Engineer: An aromatic tyrosine stands on a helix at the heart of this site, with a phenylalanine next door. The target is a PadR family transcriptional regulator from Candidatus Acetothermia bacterium: MADRLPVGAVVLGYLLQGPAHGYELLSRLHEDFGRVWRVAPSLLYFALNTLERDGLIRGERELQETRPPRVRYALTPKGEDAFWRWALSPVPRVRLLRYEFLPKLFFLLKLSPERVPELLSAQREVLLALRDKVAAEAPTDPFQRVLKSFRLHQLSAGLQWLEELLAQKEGSLCANP

The starting minibinder has 69 residues: HFDAELAGMSEEELFEFFARQLDRAARRRGLDAEALREEARETFEGLKKNGLSFEEIAAILKDLLAQYQ

Here is the predicted structure of the unmutated complex.
């Protein structure tokens, strides 16, 4: 579950920008995140049903001339609150930088770029604490030593990346290649 | 592929057909069968609400099952 695509949160982020049908959301997910994740239709429609049951989104049926009715979804105030709590929270593990942190950064760059340094700083603090924890571990055999080294290198690479982003001046994120 | 056998089913019969196969797949792989069934139920309800046809629902459930076989 923790290593799965954050489709629910991403749907909330899209609906913050305006109401949409499920097929439009699937298209946006594929276009924006298809290079990082694979998004099966089952996962999206699962997320839509769950979000609506939980009161984070609200659907209205729309009649279509030649097809069964479809649903147009809109964000609720509860859903908006949940989105911002998610978007501004750092991820707890380095491998989630790919799966969850990048989508947070995507939405902040689009919706609230002035808050990007807040997310980057919070994420750096989490990775620093993790690096200290891993560095303090005493490996018990050669494989555990290799594993510790691997984890420290992953954490160092993530920290270096976050520090580069934090050091960028105004306009740098907009001019990214 | 849409099976002719499936064409005679109600929507609930279709769900139960795939749910039984998911249960078997979960047991073979040591996965939580109850959790997978719940995921399949939520998926099924979402697909129906969004106006997907019986054939589209069957295809998506087949795809979901394939992830665990």
């Amino acid at each position: 579950m923790a290593d799965r695509l954050p489709v629910g949160a991403v749907v909330l982020g899209y609906l913050l920008q305006g109401p949409a049908h499920g097929y439009e959301l699937l298209s946006r997910l594929h276009e924006d995140f298809g290079r990082v994740w694979r998004v099966a239709p089952s996962l999206l429609y699962f997320a839509l049903n769950t979000l609506e049951r939980d009161g984070l989104i609200r659907g209205e049926r729309e009649l279509q001339e030649t097809r069964p009715p479809r649903v147009r979804y809109a964000l609720t105030p509860k859903g908006e609150d949940a989105f911002w709590r998610w978007a501004l929270s750092p991820v707890p593990r380095v491998r989630l930088l790919r799966y969850e942190f990048l989508p947070k950064l995507f939405f902040l760059l689009k919706l609230s770029p002035e808050r990007v340094p807040e997310l980057l700083s919070a994420q750096r603090e989490v990775l620093l604490a993790l690096r200290d924890k891993v560095a303090a571990e005493a490996p018990t055999d050669p494989f555990q030593r290799v594993l510790k080294s691997f984890r420290l290198h992953q954490l160092s690479a993530g920290l270096q990346w976050l520090e580069e982003l934090l050091a960028q001046k105004e306009g740098s994120l907009c001019a990214n290649p | 592929h849409f099976d002719a056998e499936l064409a005679g089913m109600s929507e609930e019969e279709l769900f139960e057909f795939f749910a039984r196969q998911l249960d078997r797949a979960a047991r073979r792989r040591g996965l939580d069968a109850e959790a997978l069934r719940e995921e399949a139920r939520e998926t099924f309800e979402g697909l129906k609400k969004n106006g997907l046809s019986f054939e589209e629902i069957a295809a998506i459930l087949k795809d979901l099952l394939a992830q665990y076989q």

Analyst: Structures, and whether an edit helps, harms or preserves binding, are computed here rather than measured. Each trial edits the best design so far, the incumbent.

Engineer: First comes E42D/L52Q. Binder E42 meets target F46, hydrogen-bonds to N49 and pairs with R53; binder L52 rests against target Y45. Is it correct that the variant is predicted to outperform the start?

Analyst: No, it underperforms, with no reliable pose. Shorter aspartate may miss its partners, or glutamine may cover the tyrosine poorly.

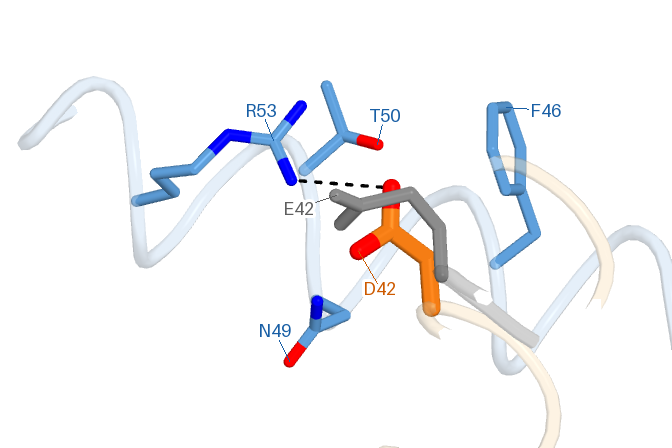
E42D beside target F46, N49 and R53, with the old side chain gray, the new orange and target residues blue. The close-ups each come from a single predicted structure, whose polar contacts are dashed; the description keeps to bonds found in a majority of the models.

Engineer: E42K/Q67A reverses that glutamate's charge and trims a helix 4 glutamine grazing target A40 and S42. Might we expect poorer binding?

Analyst: Yes, poorer binding is expected. The placement is uncertain, but lysine could repel target R53.

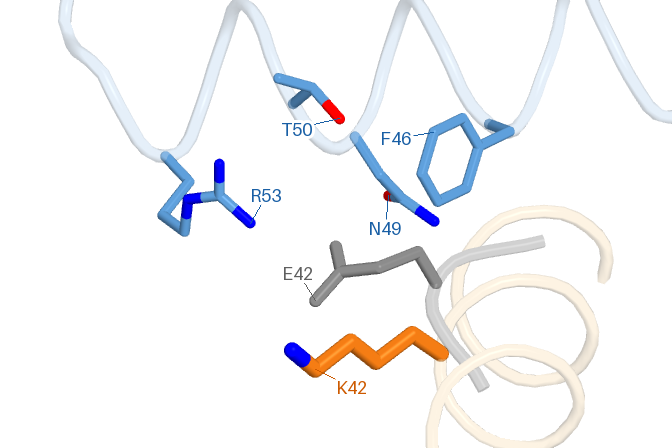
E42K with target F46, N49 and R53.

Engineer: On binder helix 3, E45 brushes target N49 and L47 leans on target Y45. Gain, loss or no change from E45K/L47F?

Analyst: A predicted loss, without dependable contacts. Phenylalanine may crowd the tyrosine, though the charge reversal could also matter.

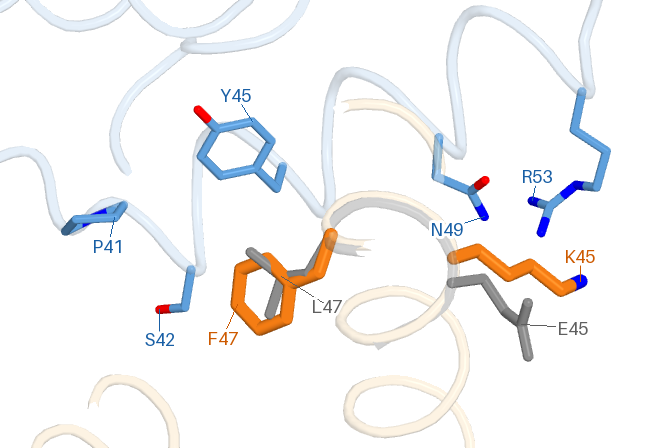
E45K/L47F laid onto the incumbent's pose, near target Y45 and N49.

Engineer: Binder E39 lies against target F46, while binder G46 skims target Y45 and N49. Does E39Q/G46S improve predicted binding?

Analyst: Yes, greatly, and this becomes the incumbent. Binder Q39 keeps the phenylalanine contact, and S46 nestles against target Y45, hydrogen-bonding to its backbone, although binder E42 loses its bond to target N49. Serine plausibly fills a small gap, but neither edit is tested alone.

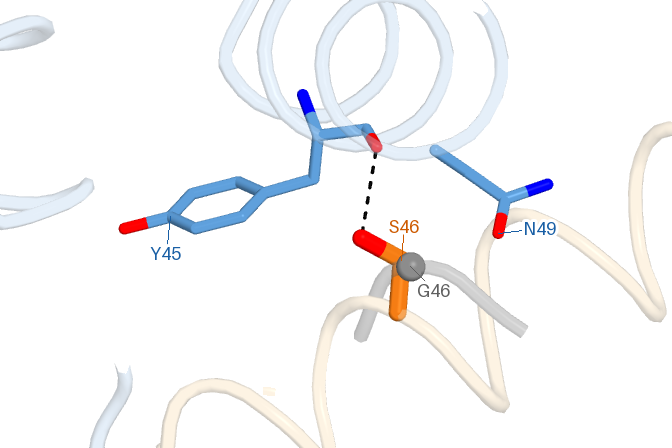
G46S with target Y45 and N49.

Engineer: I60D/L64Q alters helix 4, where the isoleucine covers target P41 and S42 and the leucine just reaches that serine. Is it fair to expect this to beat the incumbent?

Analyst: No, it should fall far short, and no clear pose emerges. Aspartate is probably costly to bury against proline.

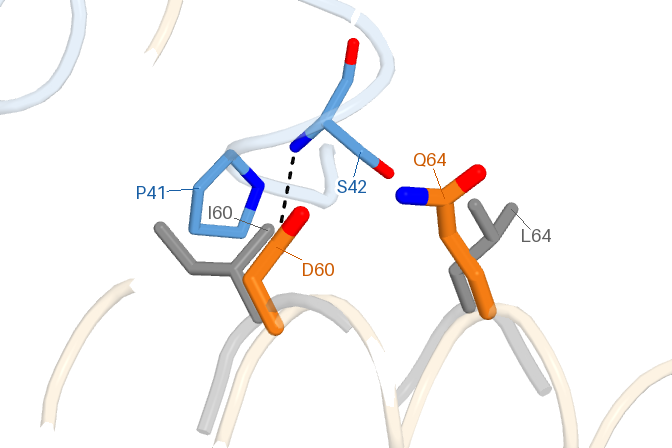
I60D/L64Q with target P41 and S42.

Engineer: T43E/I60K replaces the same isoleucine and a threonine touching target S42. Might predicted binding weaken?

Analyst: Yes, sharply. The geometry is unresolved, but long, charged side chains may not fit this close-packed patch.

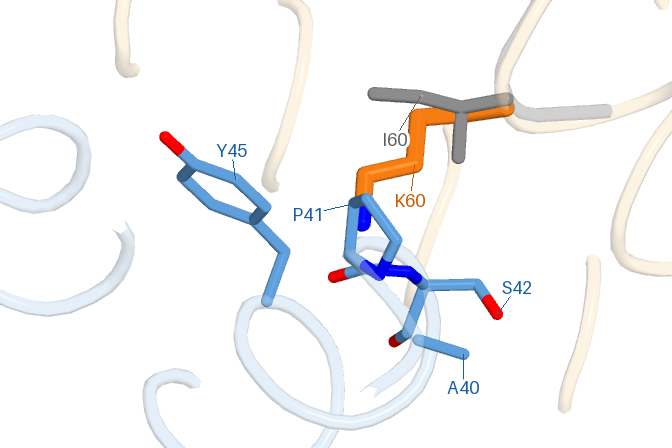
I60K laid onto the incumbent's pose, near target P41 and S42.

Engineer: Binder E42 still contacts target F46 and R53, while binder D63 hardly reaches target A40. Gain, loss or no change from E42I/D63E?

Analyst: A predicted gain, and both edits carry forward. Binder I42 sits against target F46 and N49. Binder E63 hydrogen-bonds to the backbone and side chain of target S42, which also gains a bond from binder Q67. Nonpolar packing and glutamate's longer reach may together outweigh the lost salt bridge.

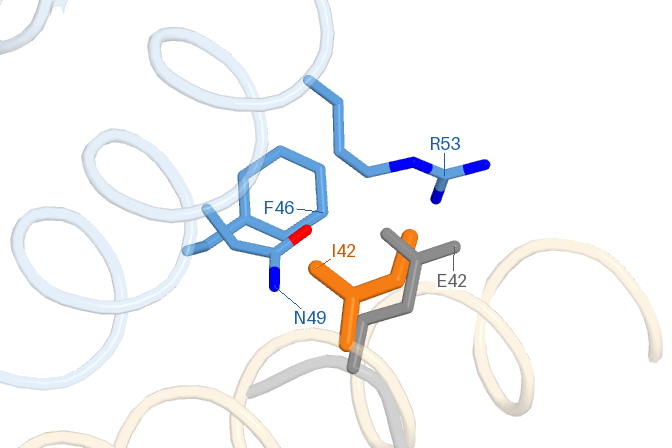
E42I with target F46, N49 and R53.

Engineer: T43V/F54P changes the threonine against target S42 and a helix 4 residue with no lasting target contact. Does it improve modelled binding?

Analyst: No, it's roughly neutral, so the incumbent stays. Valine touches target S42 and F46, and proline makes no steady contact. Valine resembles threonine in shape, suggesting the hydroxyl is dispensable.

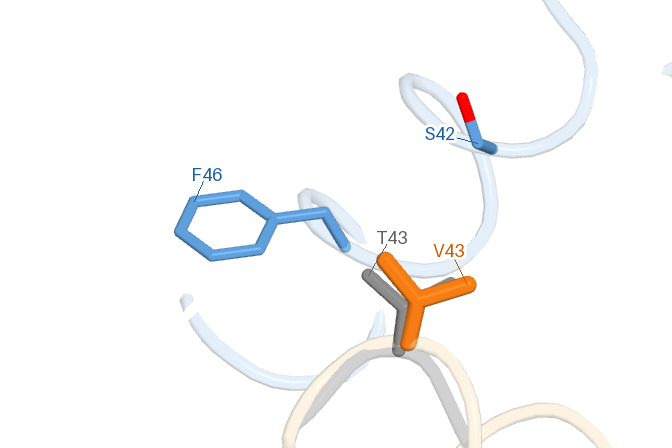
T43V with target S42 and F46.

Engineer: S46N/K49E replaces the serine bonded to target Y45 and a lysine that pairs with target E52 and lies along V71. Is it correct to predict an advance?

Analyst: No, it underperforms badly, with no trustworthy pose. Asparagine may be too large, and glutamate could repel target E52.

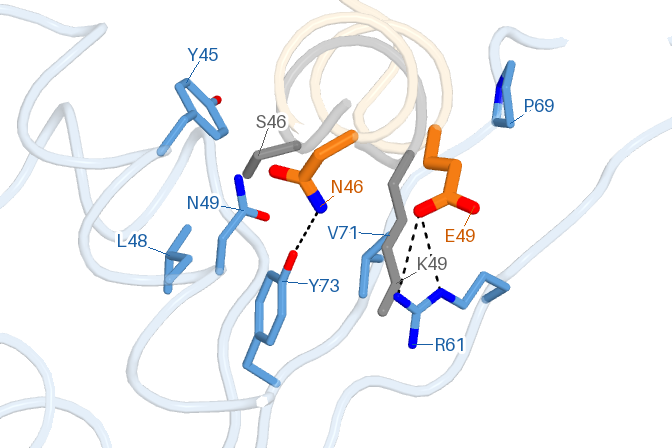
S46N/K49E with target Y45, N49 and V71.

Engineer: I42L/S46D changes that serine and the isoleucine against target F46 and N49. Should we expect weaker binding?

Analyst: Yes, much weaker binding is expected. Contacts are uncertain, but burying a charge beside the target backbone seems unfavorable. Leucine's own effect can't be separated.

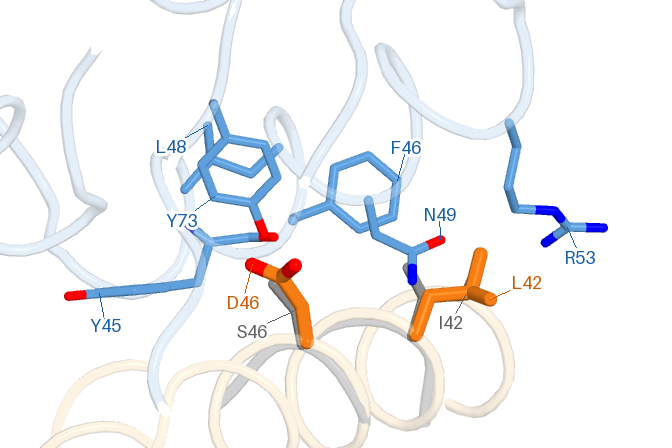
I42L/S46D laid onto the incumbent's pose, near target Y45, F46 and N49.

Engineer: I42F/E56K enlarges the same isoleucine and reverses a helix 4 charge paired with target R67. Gain, loss or no change?

Analyst: A large predicted loss. Phenylalanine reaches target F46, N49, T50 and R53, and its backbone hydrogen-bonds to that asparagine. However, the salt bridge disappears, and binder N50 loses its packing against target Y73. The broken charge pair may outweigh the added contacts, or the ring may shift the helix.

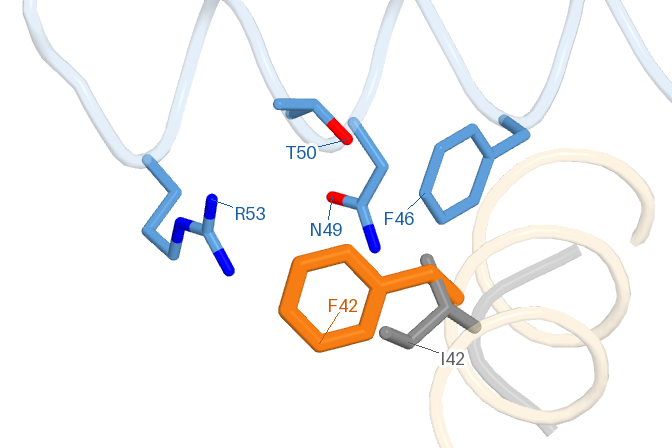
I42F with target F46, N49, T50 and R53.

Engineer: K49M/L52I swaps the lysine contacting target E52 and V71, and the loop leucine on target Y45. Does predicted binding improve?

Analyst: No, it gets far worse, with no settled pose. Methionine cannot form a salt bridge, and isoleucine's branching may fit the loop poorly.

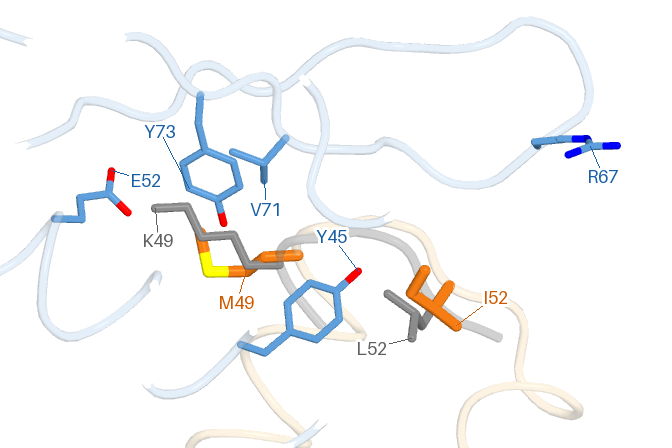
K49M/L52I with target Y45, E52 and V71.

Engineer: S46K/Q67S replaces residues hydrogen-bonded to target Y45 and S42, respectively. Would it be accurate to say this outperforms the incumbent?

Analyst: No, it is predicted to trail by a wide margin. Its placement is unclear, though lysine probably overfills the serine's space.

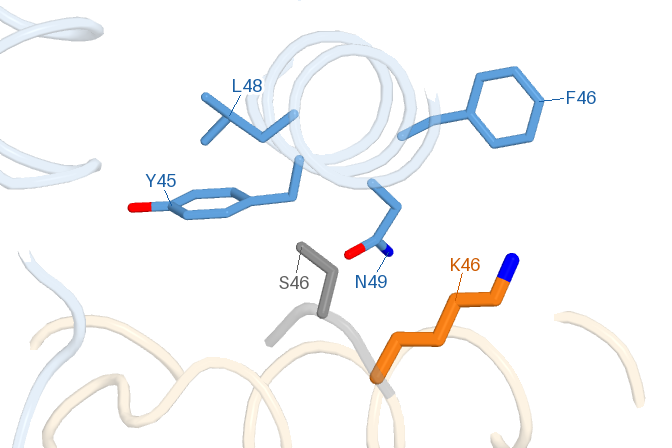
S46K with target Y45, F46, L48 and N49.

Engineer: S53Y/Q67V changes a loop serine grazing target R67, plus the glutamine bonded to target S42. Might this bind more poorly?

Analyst: Yes, poorer binding is predicted. Tyrosine lies against target R67 and P68 and hydrogen-bonds to the T66 backbone, while valine has no steady contact. Losing glutamine's bond may cost more than the loop gains.

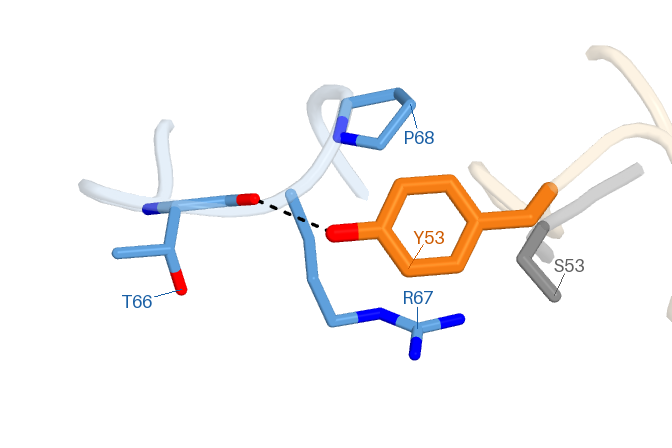
S53Y with target T66, R67 and P68.

Engineer: Binder N50 nestles among target Y45, V71 and Y73, hydrogen-bonding to the last; binder Y68 has no regular target partner. Gain, loss or no change from N50D/Y68R?

Analyst: A heavy predicted loss, without a credible pose. Aspartate has asparagine's size but lacks its hydrogen-bond donor, and its charge may not suit those neighbors.

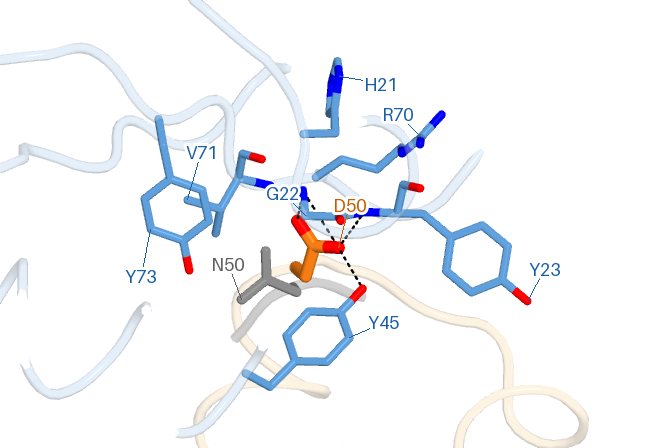
N50D with target Y45, V71 and Y73.

Engineer: L47D/L52K replaces both leucines touching target Y45. Does it improve computed binding?

Analyst: No, it makes it much worse. No firm arrangement emerges, plausibly because charges replace the ring's nonpolar cover.

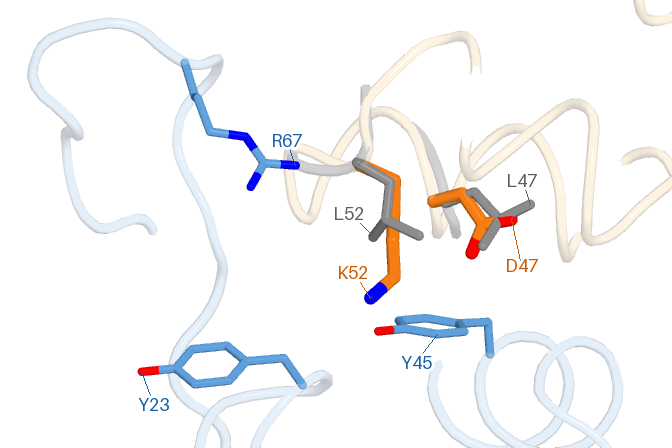
L47D/L52K laid onto the incumbent's pose, near target Y23, Y45 and R67.

Engineer: S46R/E63K changes the serine bonded to target Y45 and the glutamate bonded to target S42. Is it correct to expect this to surpass the incumbent?

Analyst: No, it should do far worse, and its pose is uncertain. Arginine is probably too bulky, and lysine's side chain cannot accept hydrogen bonds as glutamate's does.

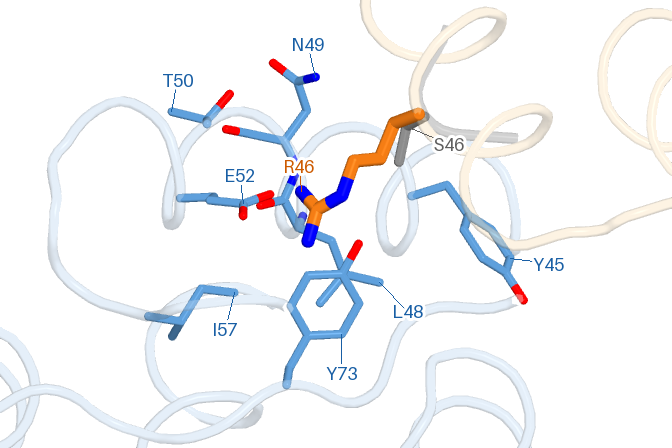
S46R laid onto the incumbent's pose, near target Y45, L48, N49 and E52.

Engineer: G51Y/Y68W alters a loop glycine skimming target R67, P68 and P69, and the tyrosine with no regular partner. Might we expect binding to suffer?

Analyst: No, predicted binding is similar, and the incumbent stays. The new tyrosine meets target R61, P69, R70 and V71, and the binder's I42 backbone bonds to target N49. Binder K49 loses contact with target V71, so the changes may offset each other.

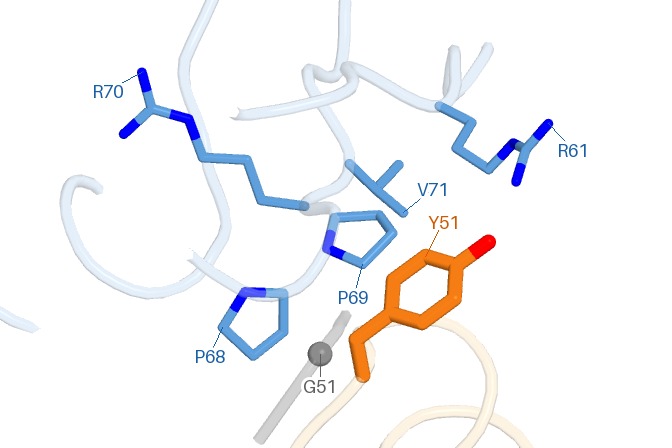
G51Y with target R61, P69, R70 and V71.

Engineer: Which design comes out best overall?

Analyst: The one carrying E39Q/E42I/G46S/D63E, predicted to bind far better than the start, with a confidently modelled interface: HFDAELAGMSEEELFEFFARQLDRAARRRGLDAEALREQARITFESLKKNGLSFEEIAAILKELLAQYQ

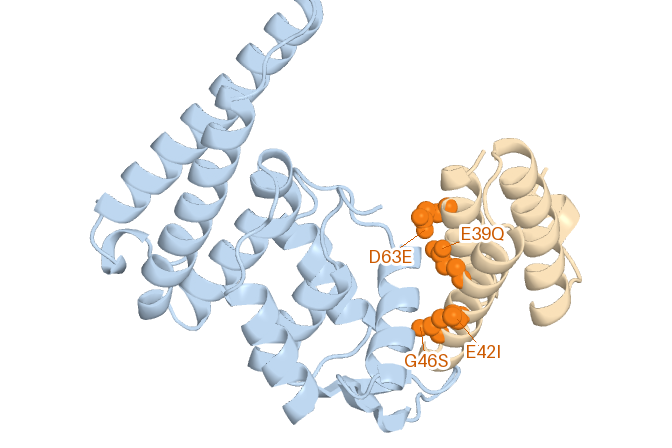
The final complex, with the target pale blue, the binder pale orange and side chains that differ from the start as orange spheres.

Engineer: What does this target want from a binder?

Analyst: Edits come in pairs, so individual preferences are inferred. Around target Y45, the predictions favor a small hydrogen-bonding serine at binder position 46, leucines at 47 and 52, and a neutral asparagine at 50 that bonds to target Y73. Against target F46, they favor binder Q39 and nonpolar I42.

Target P41 and S42 suit nonpolar cover from binder I60 and L64, with threonine or valine at 43, while binder E63 and Q67 supply hydrogen bonds to the serine. Binder K49 and E56 complement the charges of target E52 and R67.

The predictions argue against reversing those charges, putting larger or charged residues at binder position 46, or introducing charge at 47, 50, 52 or 60. Aromatic rings at binder positions 42, 51 and 53 add contacts, but bring no predicted advantage in the combinations tried.